# A nanobody against a Streptomyces ricin B lectin domain

The binder covers a surface made mostly of loops on a ricin B lectin domain-containing protein from an unclassified Streptomyces. The patch presents aromatic rings, prolines and stretches of exposed backbone.

Target, possibly one domain of the full protein: MAFTCLLSGAGSAAAGTNGQKLYFHQVYSQPHATYSVLVQGYNEQGRWVTGCFNTEGAEWKTLDGWWWVGQVAYSTYPFYNCQGTRIYSNTAQVPKDQGSQDWVVIQG

Starting nanobody: QVQLAESGGGLVQPGGSLRLSCSASGGWSSIIAVGWYRQAPGKQRELVASILLTKDGRTNYADSVKGRFTISRDNVEKRVYLEMNNLKPEDTAVYYCNAPIRRGQYWGQGTQVTVSS

Here is the predicted structure of the unmutated complex.
């Protein structure tokens, strides 16, 4: 009974050793105003997932709550919730282990 | 500061047409996209059409309006239009234009569209 409350496989690894978070950098701020980023790829558990992250026009924004491993595809949007017309898309490679650094920068 | 103003709303019979206009005063050059949202009573605001103001001018439409609504822009007159054809009662809503920019979002005050016999 008590052991079922400790299913903590996700998020228990040391930072940077089991997938990375993404840190979004809005580099095309003129004329871009990116309000959301859609990311697709494999998470740290090997599952194919899609996540939408609201970046709210910030120049730098952490895409929290998710850890990625391998190639991710991402698309940027000028509206919340990954809606409307896509501005930009690209891919990034996310290492499983990069030591003490636990972020990979993606640029849009 | 950017100020947006919608116009062109009104009462129309089912099957009719309206053209909404969104004009911007100040800050047009900092706007990269304009969206038309609508909000019916008791419902959440939904994005129905959007257009990039950049060179390629790409558009996007919600499935519920695709083929009936057309969004367009005029960068010289600093306006975005929503042409609404074959209107249905479920299109009844307040329509808002929206311009997200680096330092925040700008909204118009809305224009009522009522589709009723």
């Amino acid at each position: 009974m008590a052991f079922t409350c400790l299913l903590s496989g996700a998020g228990s690894a040391a930072a940077g050793t089991n997938g990375q978070k993404l840190y979004f950098h809005q580099v095309y701020s003129q004329p871009h105003a990116t309000y959301s980023v859609l990311v697709q790829g494999y998470n740290e558990q090997g599952r194919w997932v899609t996540g939408c992250f609201n970046t709210e026009g910030a120049e730098w924004k952490t895409l929290d709550g998710w850890w990625w491993v391998g190639q991710v595809a991402y698309s940027t949007y000028p509206f919340y919730n990954c809606q409307g017309t896509r501005i930009y898309s690209n891919t990034a490679q996310v290492p499983k282990d990069q030591g003490s650094q636990d972020w990979v920068v993606i640029q849009g | 500061q950017v100020q947006l103003a919608e116009s062109g709303g009104g009462l129309v019979q089912p099957g009719g047409s309206l053209r909404l206009s969104c004009s911007a005063s100040g800050g047009w050059s900092s706007i990269i996209a304009v969206g038309w949202y609508r909000q019916a009573p008791g419902k959440q605001r939904e994005l129905v059409a959007s257009i990039l103001l950049t060179k390629d001018g790409r558009t996007n439409y919600a499935d519920s309006v695709k083929g009936r609504f057309t969004i367009s822009r005029d960068n010289v007159e600093k306006r975005v239009y929503l042409e609404m054809n074959n209107l249905k009662p479920e299109d009844t809503a307040v329509y808002y234009c929206n311009a997200p920019i680096r330092r925040g979002q700008y909204w118009g005050q809305g224009t009522q569209v009522t589709v009723s016999s």

Every structure and outcome here is a computed estimate, and none has been measured. Numbering runs sequentially along each chain, without an antibody scheme. Mutations are always in the binder, and each trial is compared with the baseline, the best design up to that point.

## The CDRs across the target's loops

Trial 1. Binder Ile32 in CDR1 rests against target His32, Ala33 and Ile87, while binder Gly35 grazes target Phe79. What do Ile32→Arg and Gly35→Val do?

Prediction: They are severely damaging, and no reliable binding mode emerges. Both add bulk, so crowding at either site is plausible.

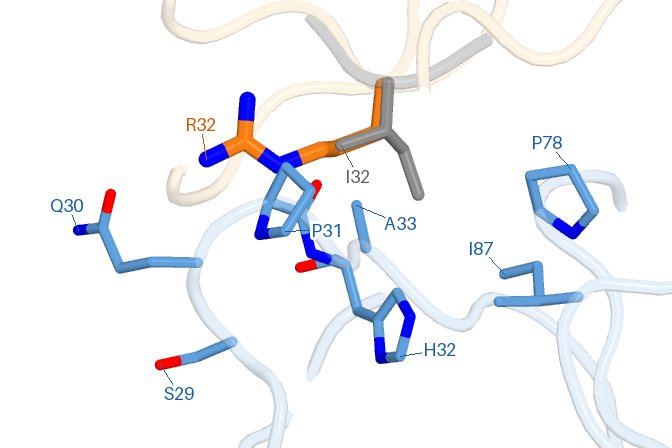
Ile32→Arg overlaid on the earlier pose near target His32, Ala33 and Ile87, with the old side chain gray, the new one orange and target residues blue. Dashes in these pictures mark polar contacts in a single prediction; only those that persist from model to model count as bonds in the text.

Trial 2. Binder Ser50 in CDR2 touches target Phe79 and hydrogen-bonds to target Thr85, while binder Arg102 in CDR3 skims the loop around target His32. What if Ser50→Leu and Arg102→Gln accompany Ile32→Asp?

Prediction: Affinity is much lower, with no convincing placement. Leucine cannot make serine's side-chain hydrogen bonds, though any of the mutations could be responsible.

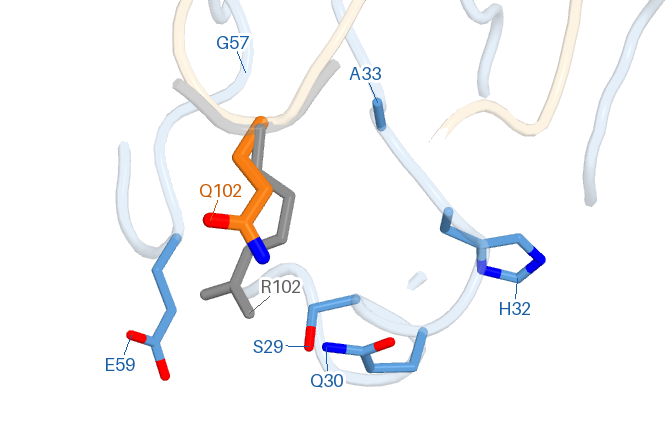
Arg102→Gln overlaid on the earlier pose near target Gln30, His32 and Ala33.

Trial 3. Binder Ala33 sits against target Pro78 and Phe79. Binder Thr59 and Asn98 lightly brush target Thr85 and Phe79, respectively. How do Ala33→Ser, Thr59→Asn and Asn98→Lys fare?

Prediction: They destabilize the complex and leave its arrangement uncertain. A hydroxyl or a charge may be unwelcome beside those nonpolar rings.

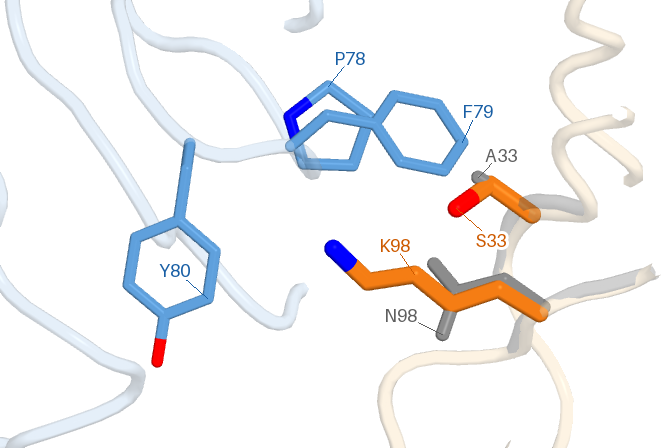
Ala33→Ser and Asn98→Lys overlaid on the earlier pose near target Pro78, Phe79 and Tyr80.

Trial 4. Binder Ser50 hydrogen-bonds to both the backbone and the side chain of target Thr85. What does Ser50→Asp do?

Prediction: It stabilizes the complex and becomes the baseline. Asp50 keeps those bonds and the contact with target Phe79, and also reaches target Gly84. Binder Arg58 and Asn60 engage target Thr85 more closely, while binder Arg102 meets target His32 and binder Ile32 leaves it. A carboxylate probably accepts the threonine's hydrogen bonds better than a hydroxyl does.

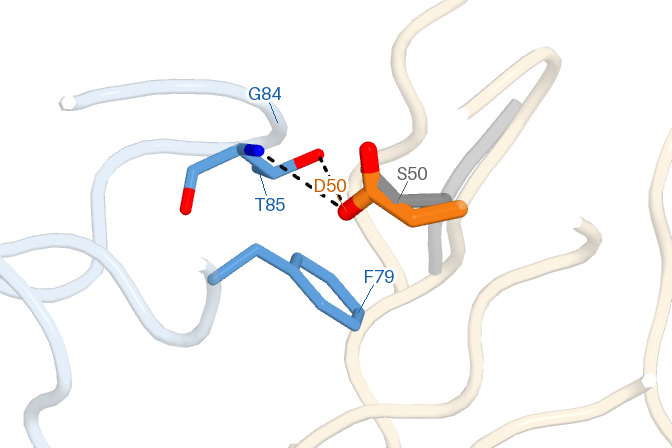
Ser50→Asp beside target Phe79, Gly84 and Thr85.

Trial 5. Binder Ser30 in CDR1 only grazes target Pro31. Does Ser30→Arg matter?

Prediction: It is tolerated, with no real change, and the baseline stands. Arginine makes the same faint contact, suggesting a position at the rim.

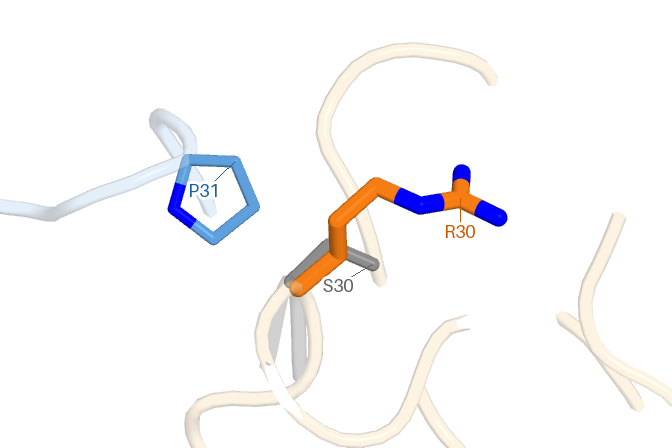
Ser30→Arg beside target Pro31.

Trial 6. Binder Ile32 now leans on target Ile87, and binder Ile101 hydrogen-bonds through its backbone to target Tyr35. What follows from Ile32→Ser with Ile101→Asn?

Prediction: Affinity is higher, and both mutations are carried forward. Ser32 nestles against target Pro31 and His32 and hydrogen-bonds to the backbone of target Ala33, while Asn101 keeps the bond to Tyr35. Binder Thr54 gains target His32, and binder Arg102 shifts from it to target Gln26. A small polar residue may suit this exposed backbone, but neither mutation is tested alone.

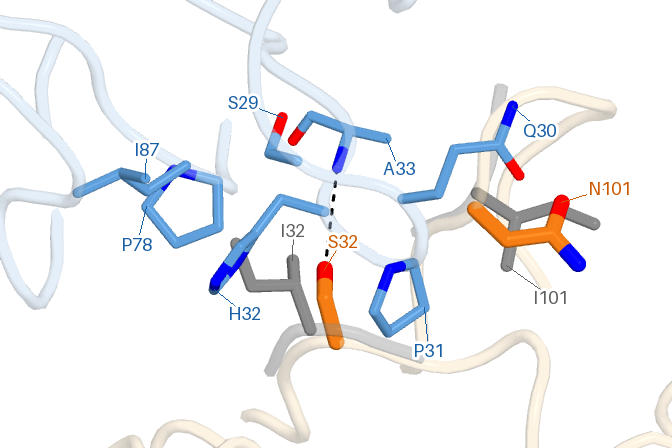
Ile32→Ser and Ile101→Asn with target Pro31, His32, Ala33 and Ile87.

Trial 7. Binder Ser30 and Ile31 lie at the edge of target Pro31, and binder Leu52 in CDR2 rests on target Thr85. What about Ser30→Leu, Ile31→Thr and Leu52→Pro?

Prediction: The variant underperforms badly in silico and has no dependable pose. Proline might distort CDR2, although its share cannot be separated.

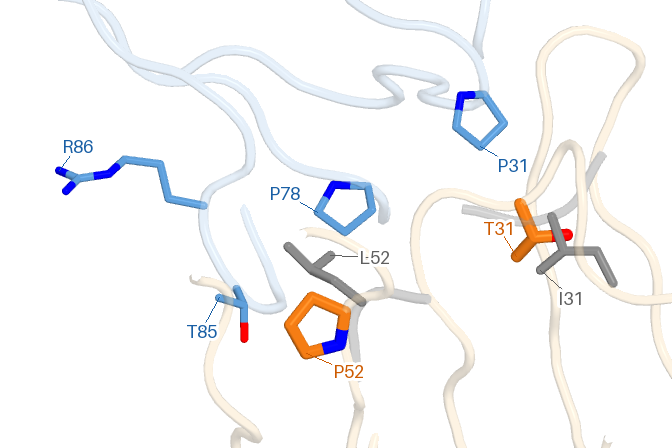
Leu52→Pro and Ile31→Thr overlaid on the earlier pose near target Pro31, Pro78 and Thr85.

Trial 8. Binder Val34 has only a glancing contact with target Phe79. What happens when Val34→Thr is paired with Leu52→Asn, against target Thr85?

Prediction: The complex is strongly destabilized, and its geometry is unresolved. Both trials that replace Leu52 fare poorly, which suggests that its nonpolar packing matters, though neither isolates it.

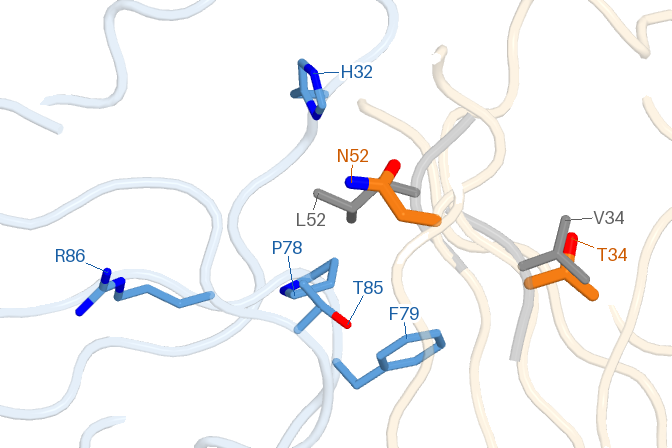
Leu52→Asn and Val34→Thr overlaid on the earlier pose near target Pro78, Phe79 and Thr85.

## CDR1, CDR3 and the target's histidine loop

Trial 9. Binder Ser32 bonds to the backbone of target Ala33. Binder Arg102 touches target Gln26 and Ala33 and bonds to the backbone of target Tyr28 and His32. What do Ser32→Thr and Arg102→Tyr change?

Prediction: Affinity is about the same, so the baseline stays. Thr32 gives up the Ala33 bond but bonds through its own backbone to target His32. Tyr102 loses the Tyr28 bond and spreads over target Pro31 and His32. Added packing may offset the lost bonds.

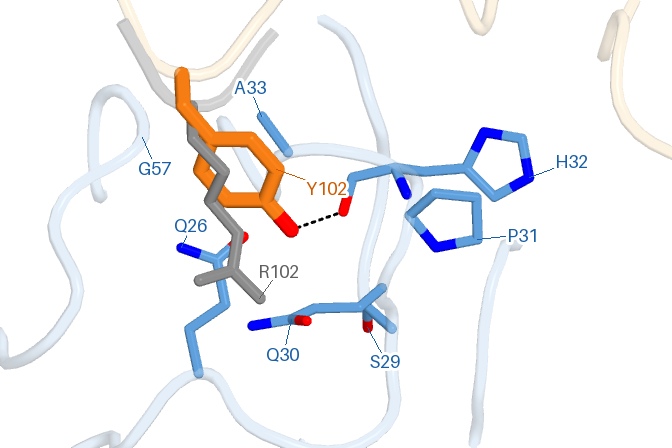
Arg102→Tyr near target Gln26, Pro31, His32 and Ala33.

## CDR3 and the target's aromatic patch

Trial 10. The backbone of binder Gly104 hydrogen-bonds to target Tyr35. What is the effect of Gly104→Pro?

Prediction: It is damaging. Pro104 has no lasting contact with the target, and binder Ser32 and Thr54 slip off target His32, despite some new packing elsewhere. Proline lacks a backbone NH and restricts the chain, so the bond may need glycine's backbone and freedom.

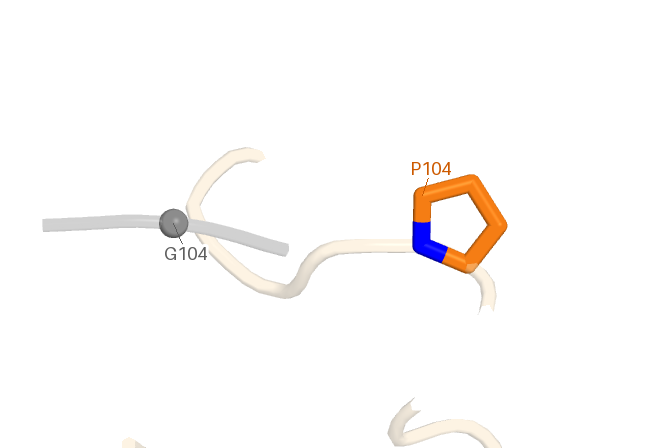
Gly104→Pro, with the old binder overlaid on the new pose and no target residue near enough to draw.

Trial 11. Binder Asn98 just brushes target Phe79, and Gly104 bonds to target Tyr35. How does Asn98→Trp with Gly104→Leu compare?

Prediction: It underperforms in silico. Trp98 packs against target Tyr35, Phe79 and Tyr80, but Leu104 loses hold, and binder Ser32 loses its bond to target Ala33. Leucine does have a backbone NH, so glycine's small size or flexibility may be what counts.

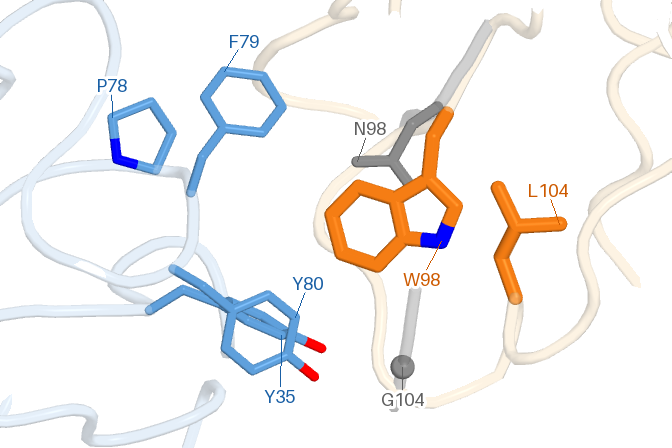
Asn98→Trp and Gly104→Leu near target Tyr35, Phe79 and Tyr80.

## CDR2 and CDR3 on either side of the patch

Trial 12. Binder Asp50 bonds to target Thr85, binder Arg102 to the backbone of target Tyr28 and His32, and binder Gly104 to target Tyr35. Where do Asp50→Asn, Arg102→Ser and Gly104→Ser lead?

Prediction: Affinity is far lower, and no credible pose is found. Each mutation alters a hydrogen-bonding site, so this trial cannot assign the cause.

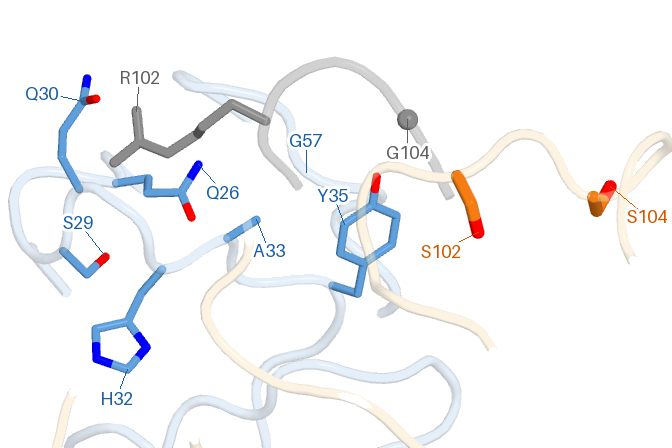
Arg102→Ser and Gly104→Ser overlaid on the earlier pose near target Gln26, His32 and Tyr35.

Trial 13. Binder Asp50 lies against target Phe79, Gly84 and Thr85. What does Asp50→Asn do alone?

Prediction: It is highly damaging, again without a settled pose, and could by itself account for the previous result. Asparagine has nearly the same shape but drops the charge and swaps an oxygen for a donor NH2. Since uncharged serine does yield a pose, the site may favor oxygen acceptors and accommodate the amide poorly.

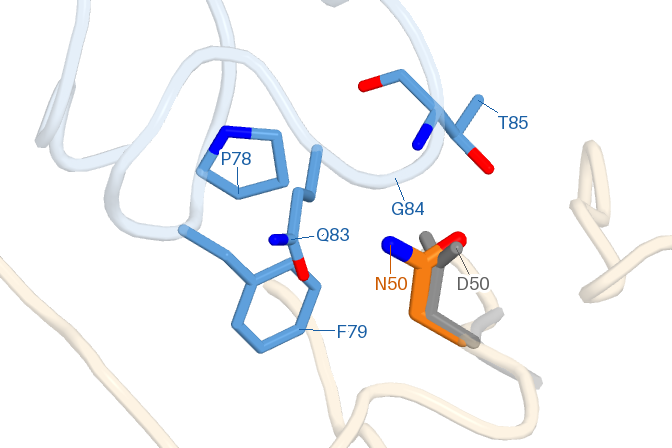
Asp50→Asn overlaid on the earlier pose near target Phe79, Gly84 and Thr85.

Trial 14. Binder Pro100 touches target Tyr35, Pro78 and Phe79, and binder Gln105 lies against target Tyr35 and Tyr80. What comes of Pro100→Ile and Gln105→Trp?

Prediction: They greatly destabilize the complex, leaving no trustworthy arrangement. The aromatic patch may lack room for one or both larger side chains.

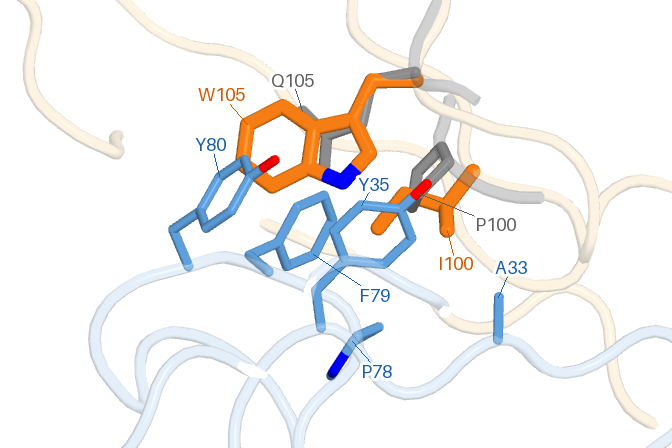
Gln105→Trp and Pro100→Ile overlaid on the earlier pose near target Tyr35, Phe79 and Tyr80.

Trial 15. Binder Lys55 in CDR2 makes no persistent contact with the target. Does Lys55→Arg make a difference?

Prediction: Affinity is essentially unchanged, and the mutation is not kept. Arginine preserves the charge and likewise stays clear of the target.

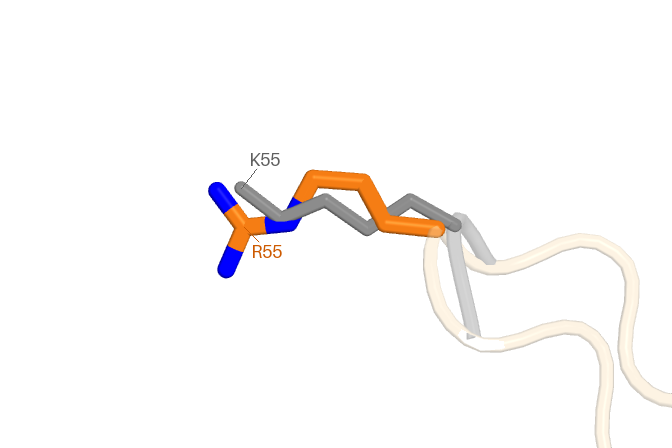
Lys55→Arg, with no target residue near enough to draw.

## The histidine loop and the aromatic patch together

Trial 16. Binder Ser32 fits against target Pro31 and His32 and bonds to the backbone of target Ala33. How does Ser32→Tyr fare?

Prediction: Affinity is lower. Tyr32 reaches target Gln30 and bonds to the backbone of target Pro31, but loses the His32 contact and the Ala33 bond. Binder Thr54 also leaves target His32, and binder Arg102 loses its bond there. The ring probably displaces its neighbors in a space better suited to serine or threonine.

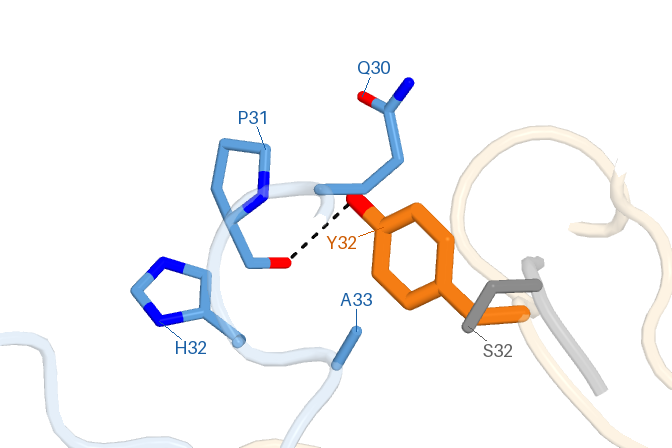
Ser32→Tyr beside target Gln30, Pro31, His32 and Ala33.

Trial 17. Binder Thr54 touches target His32, binder Gly57 has no regular partner, and binder Pro100 meets target Tyr35, Pro78 and Phe79. What do Thr54→Arg, Gly57→Ser and Pro100→Val bring?

Prediction: The variant outperforms in silico and becomes the baseline. Arg54 covers target Pro31 and His32 and bonds through its backbone to His32, while Ser57 stays out of contact. Val100 keeps target Tyr35 and Phe79, and binder Leu52 picks up target Pro78. Binder Arg102 trades its bond to target His32 for bonds to the backbone of target Val27 and Gln30. A closer grip on that loop may explain the gain, but the credit belongs to the set.

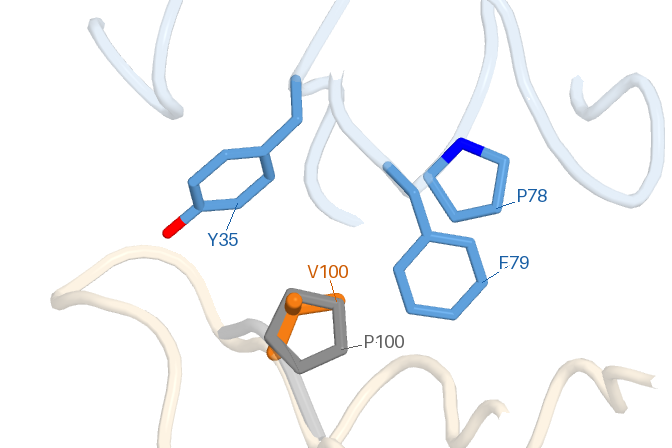
Pro100→Val beside target Tyr35, Pro78 and Phe79.

Trial 18. Binder Lys55 now skims target Pro31 and His32, and Gly104 still bonds to target Tyr35. What do Lys55→Arg and Gly104→Pro do on this baseline?

Prediction: They are very damaging. Arg55 settles on target Pro31, but Pro104 loses the Tyr35 bond, and binder Arg102 lets go of target Gln26, Val27 and Gln30. The earlier single mutations point to proline as the likelier cause.

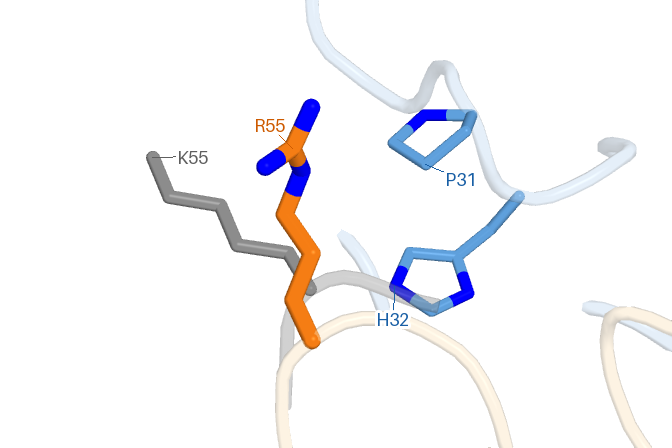
Lys55→Arg beside target Pro31 and His32.

Trial 19. Binder Gly35 and Asn98 both graze target Phe79, and binder Val100 rests on target Tyr35 and Phe79. What is the result of Gly35→His, Asn98→Ile and Val100→Tyr?

Prediction: Affinity is much lower, and the binder cannot be placed with confidence. New rings around target Phe79 may overfill the space, though no mutation is isolated.

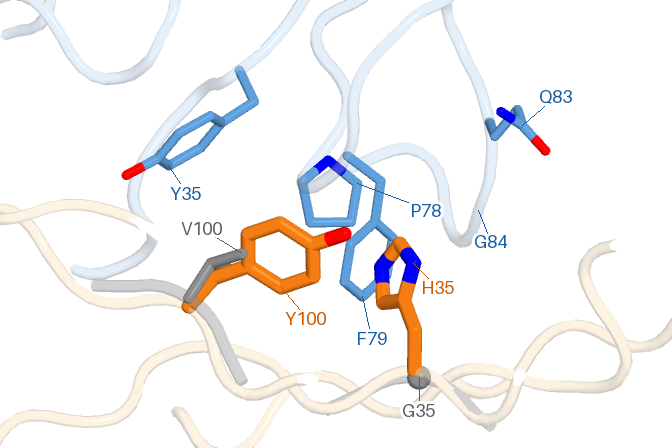
Val100→Tyr and Gly35→His overlaid on the earlier pose near target Tyr35, Pro78 and Phe79.

## The whole interface

The best design comes from trial 17 and carries Ile32→Ser, Ser50→Asp, Thr54→Arg, Gly57→Ser, Pro100→Val and Ile101→Asn. It far outperforms the start in silico, and its interface is modelled with confidence.

Final nanobody: QVQLAESGGGLVQPGGSLRLSCSASGGWSSISAVGWYRQAPGKQRELVADILLRKDSRTNYADSVKGRFTISRDNVEKRVYLEMNNLKPEDTAVYYCNAVNRRGQYWGQGTQVTVSS

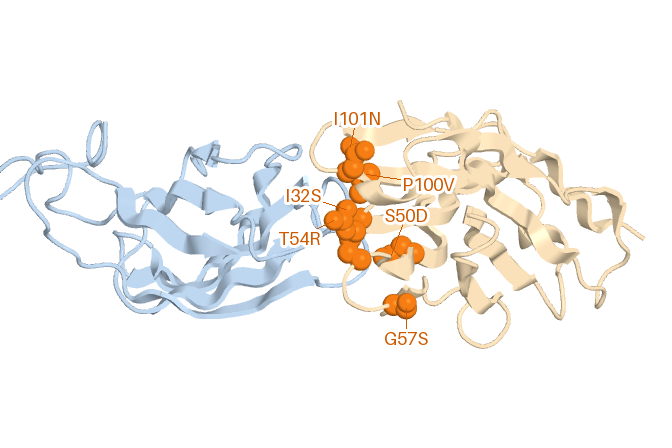
The final complex, with the target pale blue, the binder pale orange and side chains that differ from the start as orange spheres.

What does this target want? Around target Thr85, the predictions favor aspartate at binder position 50, the only gain traced to a single mutation. Binder Leu52 supplies nonpolar packing alongside it, and binder Arg58 and Asn60 add hydrogen bonds to the same stretch of target.

Along the loop bearing target His32, they favor a small hydroxyl side chain at binder position 32, with long side chains at 54 and 102 that lie against the loop. Arginine serves at both, and tyrosine at 102 is tolerated in company with Thr32.

Over target Tyr35, Pro78 and Phe79, they favor compact nonpolar residues such as binder Ala33 and Val100. Backbone hydrogen bonds from binder Asn101 and Gly104 hold target Tyr35, and binder Gln105 covers target Tyr80.

The clearest things to avoid are asparagine at binder position 50, tyrosine at 32 and proline at 104, where every tested replacement of glycine accompanies a predicted loss. Adding bulk at 35 or 100 and replacing Leu52 also look risky, although that evidence comes only from combined mutations.